# Fitting a helical minibinder to CsoR

A tyrosine, one residue from the end of the target chain, marks the edge of a largely nonpolar helical surface. It belongs to CsoR, a copper-sensing transcriptional repressor from Burkholderiales, and our 70-residue minibinder lays two helices across this surface. All structures and binding effects here are computed predictions, with no experiment behind them.

Target sequence: MSDQPCTGSCSPAPQPSGVGHGGSRYRSEHQRDVVNRLKRIEGQVRALIEMVEAGRPCEDVAQQMSAARKAMDKAFFRMMACSVMESVAVADDETLREVERSTRILEKYA

Starting binder: NEEEIEEALKALEKLYKTLEKILKRERKELEENSSKLSEEERKKKEEKIEKAERKGIMFASFMLKKIFGV

A model of the two together, with the target as the first chain:
């Protein structure tokens, strides 16, 4: 994947994968979001390994592990939302936006 | 808190009702077009609808557990 010409302080935009396999374009956008969330979780797991190896108190490790669990729940929610959106992609755009809005509100509670 | 629970429940209800309307329409269209489809095509469409229903149920179950703090 080549770099996008984004110089200076422009907002980082997800790089479009550009792959529409007869499925929903919505799937590609959600895939990138989930990948980014999983990368953050990967870093959290690496930190947890280092904490355990260093002999940190069990309560400290558990607190950080709890944070990683919450992040994984958010990633799981995004995958389930993506799966639901793919299953109903035949609906009109207004209906799909209503579904997306509802899932965005629910994400606060995942 | 009670306000957050109500907001979440309203969003979940709206989502489920919207999904239900979409899938009911899909079932009606499948029924109306069944004579135009091969048995294989009809089965594939029916399986797609059933899968979407199961995903909706699993999604709702997951969110209810989160909303009520389990």
């Amino acid at each position: 994947m080549s770099d996008q010409p984004c110089t200076g302080s422009c907002s980082p935009a997800p790089q479009p994968s550009g792959v529409g396999h007869g499925g929903s374009r919505y799937r590609s956008e959600h895939q990138r979001d989930v990948v980014n969330r999983l990368k953050r979780i990967e870093g959290q797991v690496r930190a947890l390994i280092e904490m355990v190896e260093a002999g940190r108190p069990c309560e400290d490790v558990a607190q950080q592990m709890s944070a990683a669990r919450k992040a994984m729940d958010k990633a799981f929610f995004r995958m389930m939302a993506c799966s639901v959106m793919e299953s109903v992609a035949v609906a009109d755009d207004e209906t799909l936006r209503e579904v997306e809005r509802s899932t965005r509100i629910l994400e606060k509670y995942a | 808190n009670e306000e957050e629970i109500e907001e979440a429940l309203k969003a979940l209800e709206k989502l489920y009702k919207t999904l239900e309307k979409i899938l009911k329409r899909e079932r009606k269209e499948l029924e109306e077009n069944s004579s135009k489809l091969s048995e294989e095509e009809r089965k594939k469409k029916e399986e797609k609808i059933e899968k979407a229903e199961r995903k909706g149920i699993m999604f709702a179950s997951f969110m209810l557990k989160k909303i009520f703090g389990v």

That tyrosine, target Y109, meets E7 and A8 of the binder's first helix, which runs on past target L106, V99 and V88. The second helix sets F59, F62 and M63 around target F77. Every replacement is made in the binder and judged against the best design so far.

## Round 1: L to I at position 15, K to Y at position 66

Q: What happens with isoleucine at 15 and tyrosine at 66?

A: The pair is expected to reduce affinity. Binder L15 lay against target V99, S102 and T103, while K66 formed a salt bridge with target D73. The variant cannot be placed reliably, and either altered branching or lost charge could be responsible.

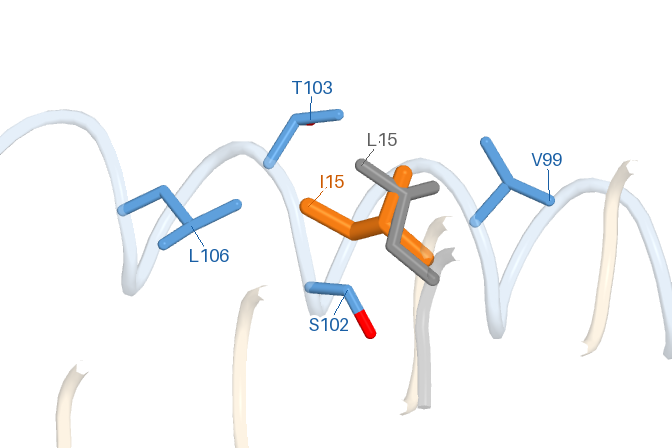
L to I at position 15, overlaid on the earlier pose, with the old side chain gray, the new one orange and target V99, S102, T103 and L106 blue. Dashes in these pictures mark polar contacts in a single prediction; a bond that most other predictions lack is treated as absent in the text.

## Round 2: E to K at position 7, F to I at position 62

Q: How does a charge reversal at 7 fare alongside isoleucine at 62?

A: Predicted affinity hardly moves. Position 7 gives up a salt bridge to target K108 and a hydrogen bond to Y109, while position 62 leaves target F76 and F77 and only grazes M80. New contacts elsewhere, with target E98 and S87, may compensate.

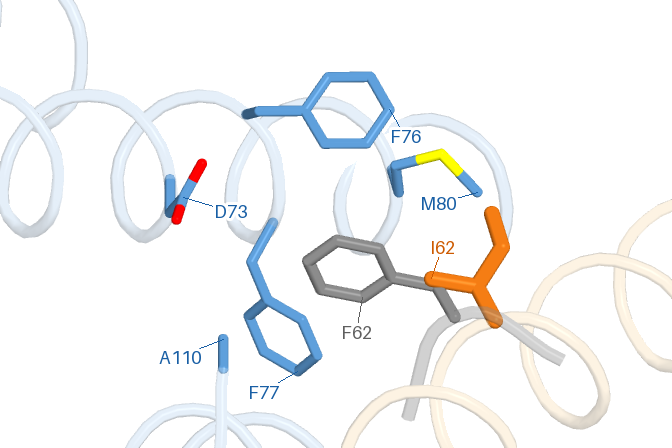
F to I at position 62, with target F76, F77 and M80.

## Round 3: L to F at position 12

Q: Does an aromatic ring at 12 make a difference?

A: The replacement is computed to be neutral. Phenylalanine rests on target L106 as leucine did, suggesting that either nonpolar side chain serves.

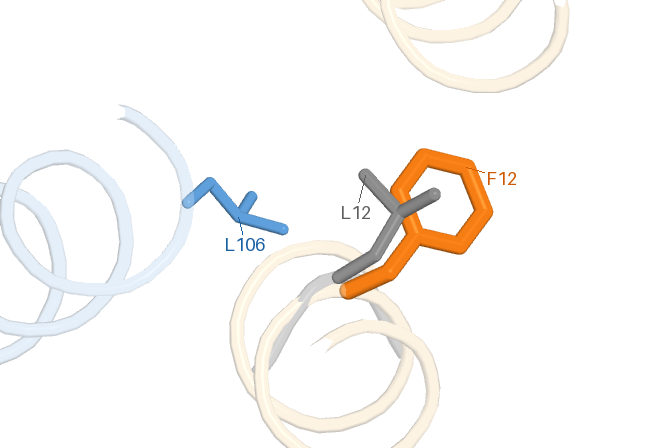
L to F at position 12, beside target L106.

## Round 4: L to E at position 15

Q: What if position 15 carries glutamate?

A: This variant is predicted to bind far worse, with no dependable placement on the target. Burying a charge where leucine met target V99 and T103 probably strips away its water without offering an opposite charge. The starting design remains the best so far.

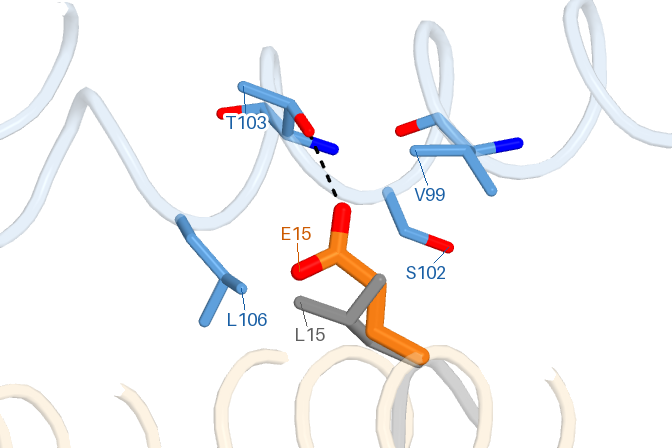
L to E at position 15, with target V99, S102 and T103.

## Round 5: L to F at position 15, M to E at position 58

Q: And phenylalanine at 15, together with glutamate at 58?

A: These are expected to enhance affinity, and both carry forward. F15 keeps target V99 and T103 and trades polar S102 for nonpolar V84. E58, like the methionine before it, only brushes target M80. Binder E26 also gains a hydrogen bond to the backbone of target A89. Neither replacement can claim the credit alone.

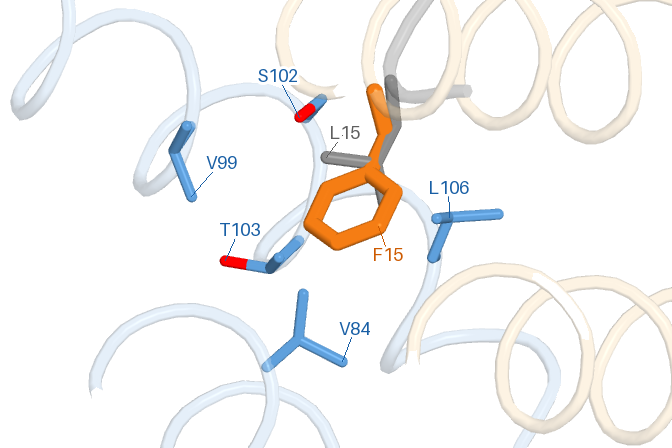
L to F at position 15, with target V84, V99 and T103.

## Round 6: F to Y at position 59

Q: What does adding a hydroxyl to the ring at 59 do?

A: It is computed to be favorable, and Y59 is kept. This second-helix ring retains target M80, A81 and L106, leaves F77, and reaches V84 and T103. Tyrosine may suit a pocket bordered by threonine, although it shows no hydrogen bond to the target.

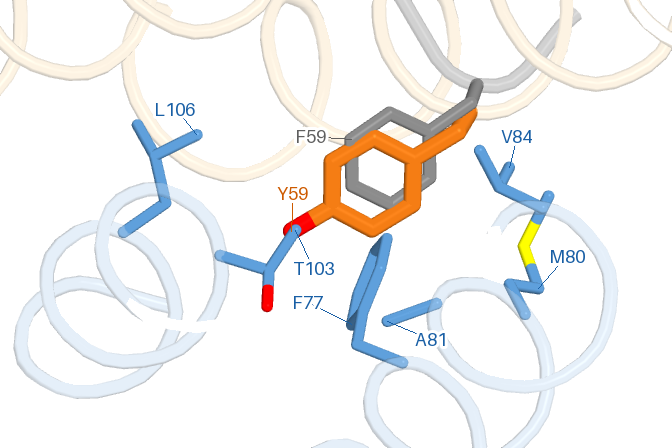
F to Y at position 59, among target M80, A81, V84, T103 and L106.

## Round 7: E to W at position 4, F to S at position 15

Q: What follows from tryptophan at 4 and serine at 15?

A: A large loss of affinity is predicted, and the variant's placement is uncertain. Binder E4 lay against target Y109, and F15 covered target V84, V99 and T103. Small, polar serine probably leaves that patch underfilled, though the tryptophan may contribute.

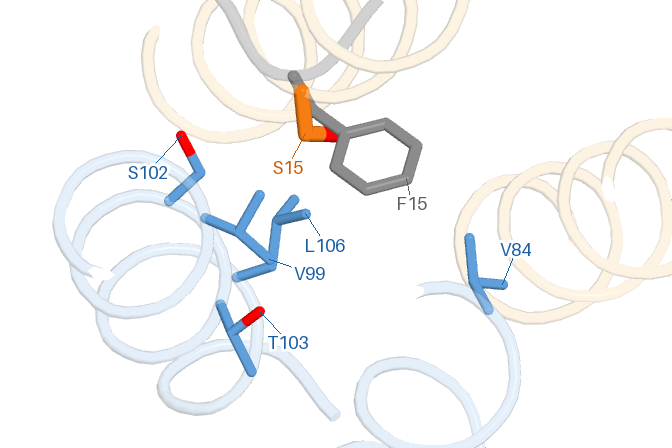
F to S at position 15, with target V84, V99 and T103.

## Round 8: A to Q at position 8

Q: How does glutamine compare with alanine at 8?

A: It is computed to be strongly unfavorable. Both touch target Y109, but binder E7 loses its salt bridge to target K108, and binder K66 no longer rests on target D73 and A110. The longer side chain may crowd the tyrosine and disturb this end of the interface.

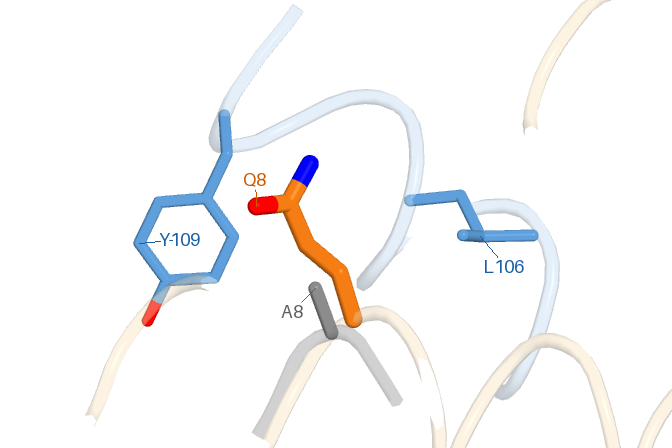
A to Q at position 8, with target L106 and Y109.

## Round 9: I to K at position 22, A to E at position 52

Q: What about lysine at 22 and glutamate at 52?

A: Together they are expected to reduce affinity sharply, and no reliable complex emerges. I22 sat among target V88, A91 and T95, and A52 against target S87. Long, charged side chains may fit poorly at either spot.

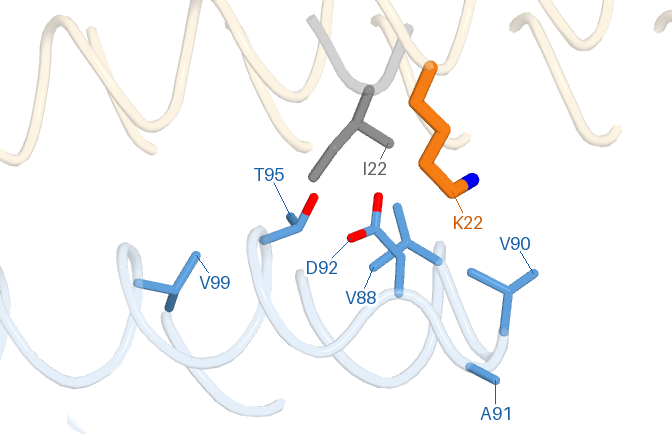
I to K at position 22, with target V88, A91 and T95.

## Round 10: M to W at position 63

Q: How does tryptophan fare at 63?

A: It is predicted to bind about as well, so methionine stays. The ring keeps target F77, L106 and A110 and adds E107 and Y109, but binder E7 loses target I105 and K108. Gains and losses may cancel.

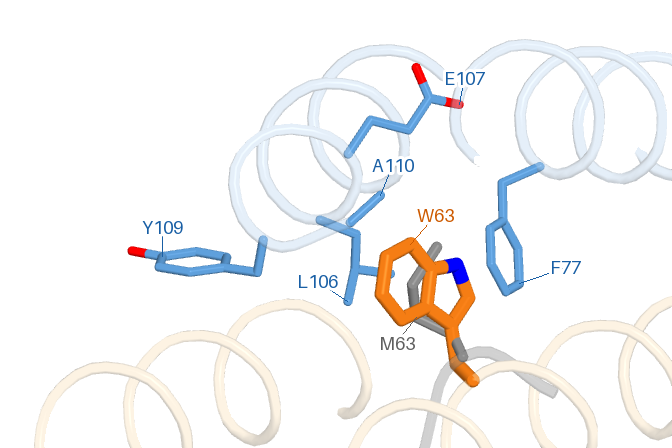
M to W at position 63, with target F77, L106, E107 and Y109.

## Round 11: T to K at position 18, Y to N at position 59

Q: Where do lysine at 18 and asparagine at 59 take us?

A: The design is predicted to bind much worse, and its new contacts cannot be trusted. T18 touched target V99, while Y59 spanned two target helices, from M80 to L106. Losing that ring is a plausible cause, as is placing a charge beside the valine.

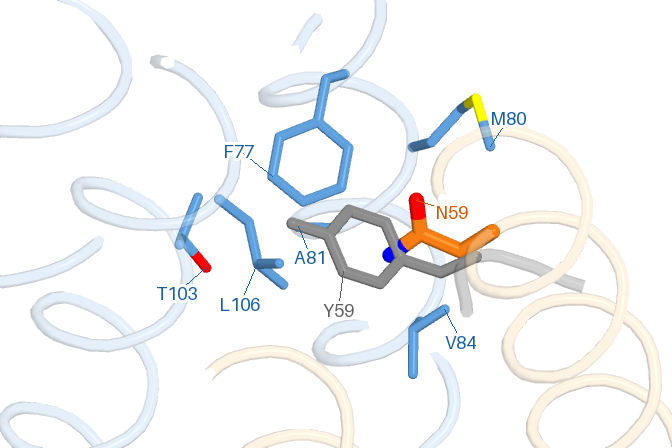
Y to N at position 59, with target M80, V84 and L106.

## Round 12: E to M at position 7, K to H at position 21

Q: What changes with methionine at 7 and histidine at 21?

A: Expected affinity stays level, and neither is kept. M7 still touches target Y109 but lacks glutamate's hydrogen bond and salt bridge, while position 21 skims target T95 before and after. Such peripheral polar contacts may be worth little because water competes for them.

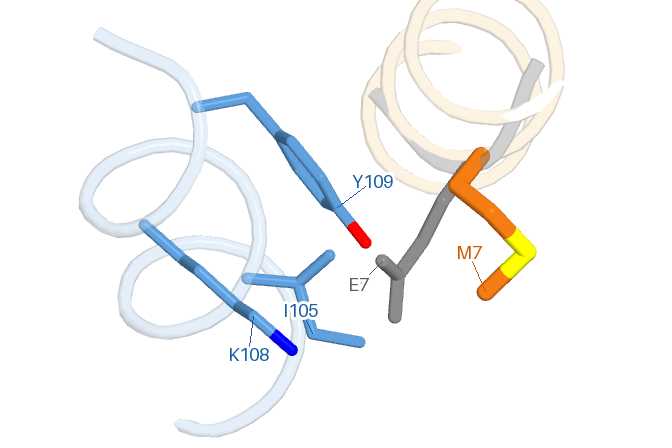
E to M at position 7, with target I105, K108 and Y109.

## Round 13: F to L at position 15

Q: What if position 15 returns to leucine?

A: Little changes in predicted affinity, and F15 stays. Leucine meets target V99 and S102, giving up V84 and T103, while binder L19 picks up target V84, V88 and V99. The neighbor may be compensating. With E58 and Y59 present, the ring at 15 appears optional, which cautions against crediting it for round 5.

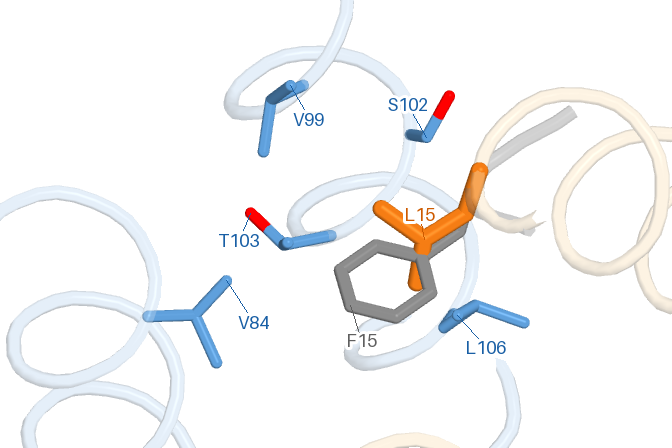
F to L at position 15, with target V84, V99 and S102.

## Round 14: F to S at position 15, M to F at position 63

Q: How does serine at 15 fare with phenylalanine at 63?

A: The combination is computed to be unfavorable. S15 hydrogen-bonds to target S102 and touches L106, but abandons V84, V99 and T103. F63 keeps target F77 and L106, exchanging A110 for Y109. Both variants containing S15 fall behind, suggesting that a hydrogen bond cannot replace nonpolar bulk here, though neither tests serine alone.

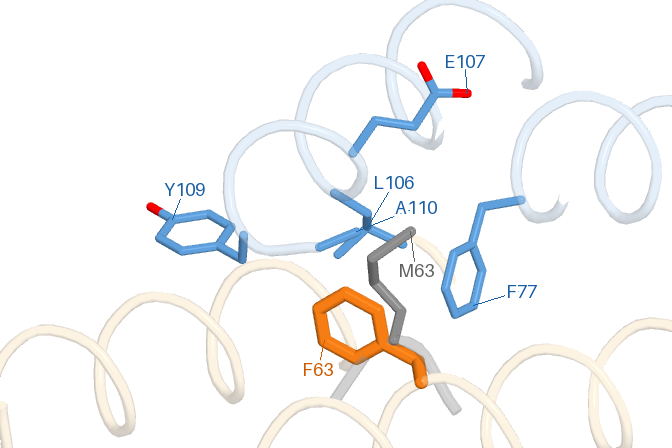
M to F at position 63, with target F77, L106 and Y109.

## Round 15: T to N at position 18, G to K at position 56

Q: What do asparagine at 18 and lysine at 56 bring?

A: The design is predicted to bind better, and both are kept. Position 18 shifts from target V99 to the more polar T95, binder I22 reaches target L96, and binder R25 forms a salt bridge with target D93. G56 grazed target V84, whereas K56 has no lasting contact. Lysine favors a helix more than glycine does and may steady the binder, but the two effects cannot be separated.

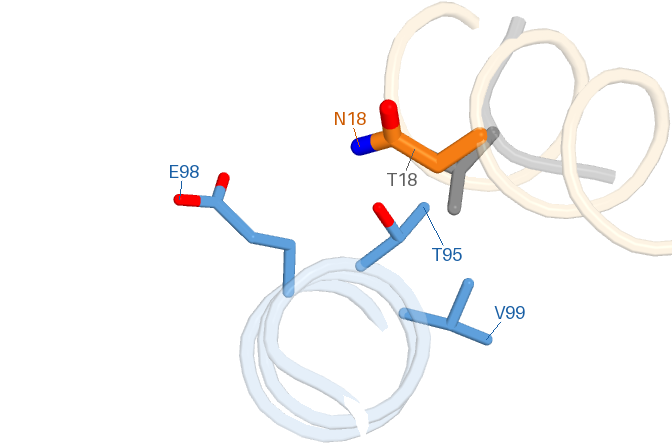
T to N at position 18, with target T95, E98 and V99.

## Round 16: L to V at position 19

Q: Does shortening leucine to valine at 19 matter?

A: No real shift in affinity is expected, and leucine stays. The contact moves from target V84 to V99, apparently an even trade between nonpolar partners.

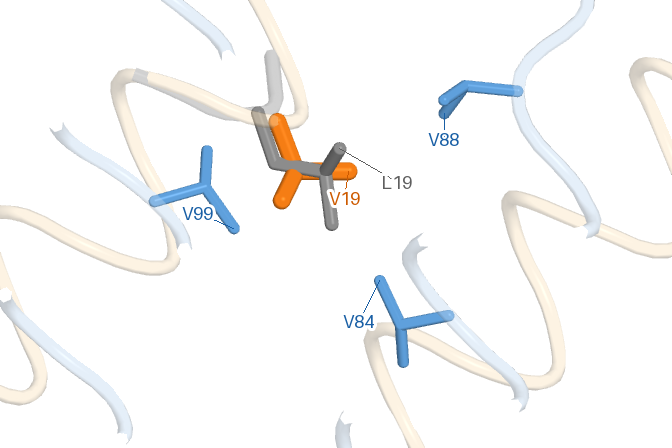
L to V at position 19, with target V84, V88 and V99.

## Round 17: E to M at position 7

Q: What does methionine at 7 do by itself?

A: The computed effect is negligible, so glutamate remains. Methionine loses the hydrogen bond to target Y109 and scarcely reaches that residue, further evidence that this bond is dispensable.

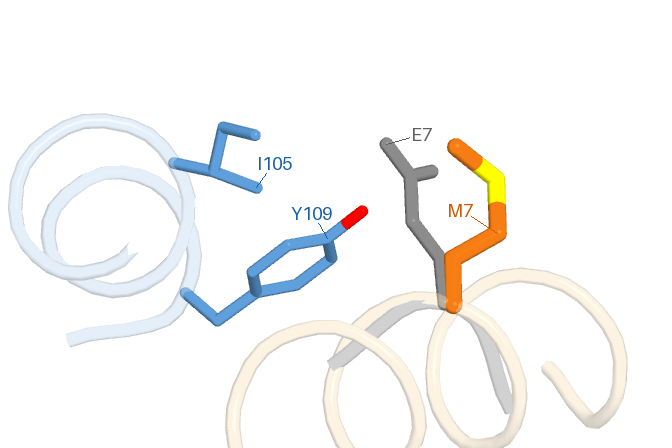
E to M at position 7, with target I105 and Y109.

## Round 18: M to W at position 63

Q: How does tryptophan at 63 behave with N18 and K56 present?

A: Predicted binding is essentially unchanged, and methionine is retained. Tryptophan extends beyond target F77 and L106 to E107, Y109 and A110, while binder L19 and I22 lose target V84 and V88, respectively. Broader contact at one end may cost packing at the other.

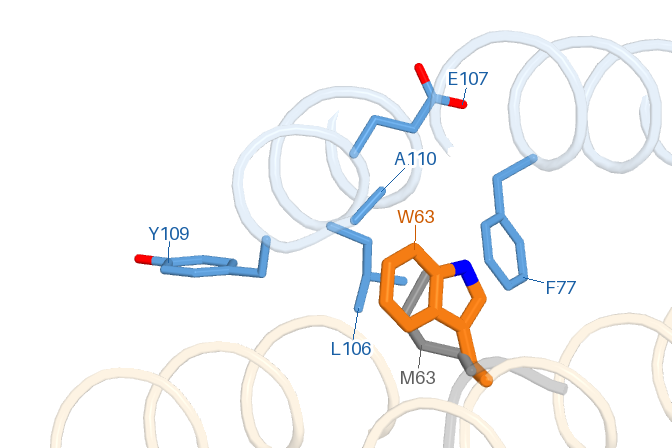
M to W at position 63, with target F77, L106, Y109 and A110.

## What does CsoR want from a binder?

The best design overall comes from round 15 and is predicted to bind far better than the start, with a confidently modelled interface. Its new residues are F15, N18, K56, E58 and Y59.

Final binder: NEEEIEEALKALEKFYKNLEKILKRERKELEENSSKLSEEERKKKEEKIEKAERKKIEYASFMLKKIFGV

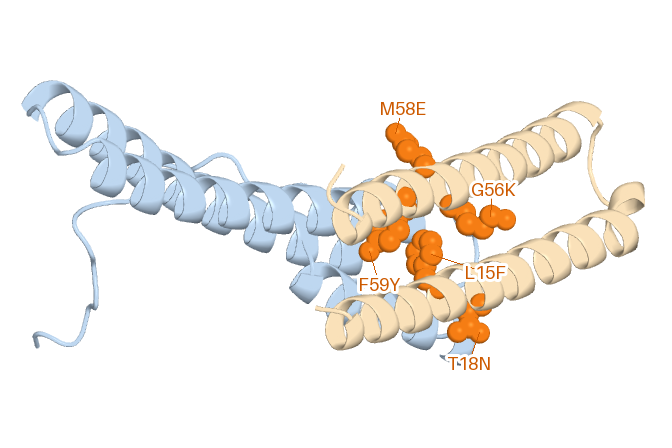
The final complex, with the target pale blue, the binder pale orange and side chains that differ from the start as orange spheres.

The predictions favor a largely nonpolar center. Binder position 15 suits leucine or phenylalanine against target V99. Position 59 prefers tyrosine to phenylalanine between target M80 and L106, the only gain traced to a single replacement. Nonpolar side chains at binder positions 12, 19, 62 and 63 surround this center and tolerate some change in size, though extra bulk at 12 or 63 brings no predicted benefit.

Toward the ends, the predictions favor a small alanine at 8 against target Y109 and, less certainly, isoleucine at 22 against target V88. Binder N18 and K56 are supported only as a pair, and E58 only alongside F15, while position 7 accepts varied chemistry.

They argue against glutamate at 15 and glutamine at 8. Paired replacements also cast doubt on small polar residues at 15 or 59 and on charges at 22 or 52.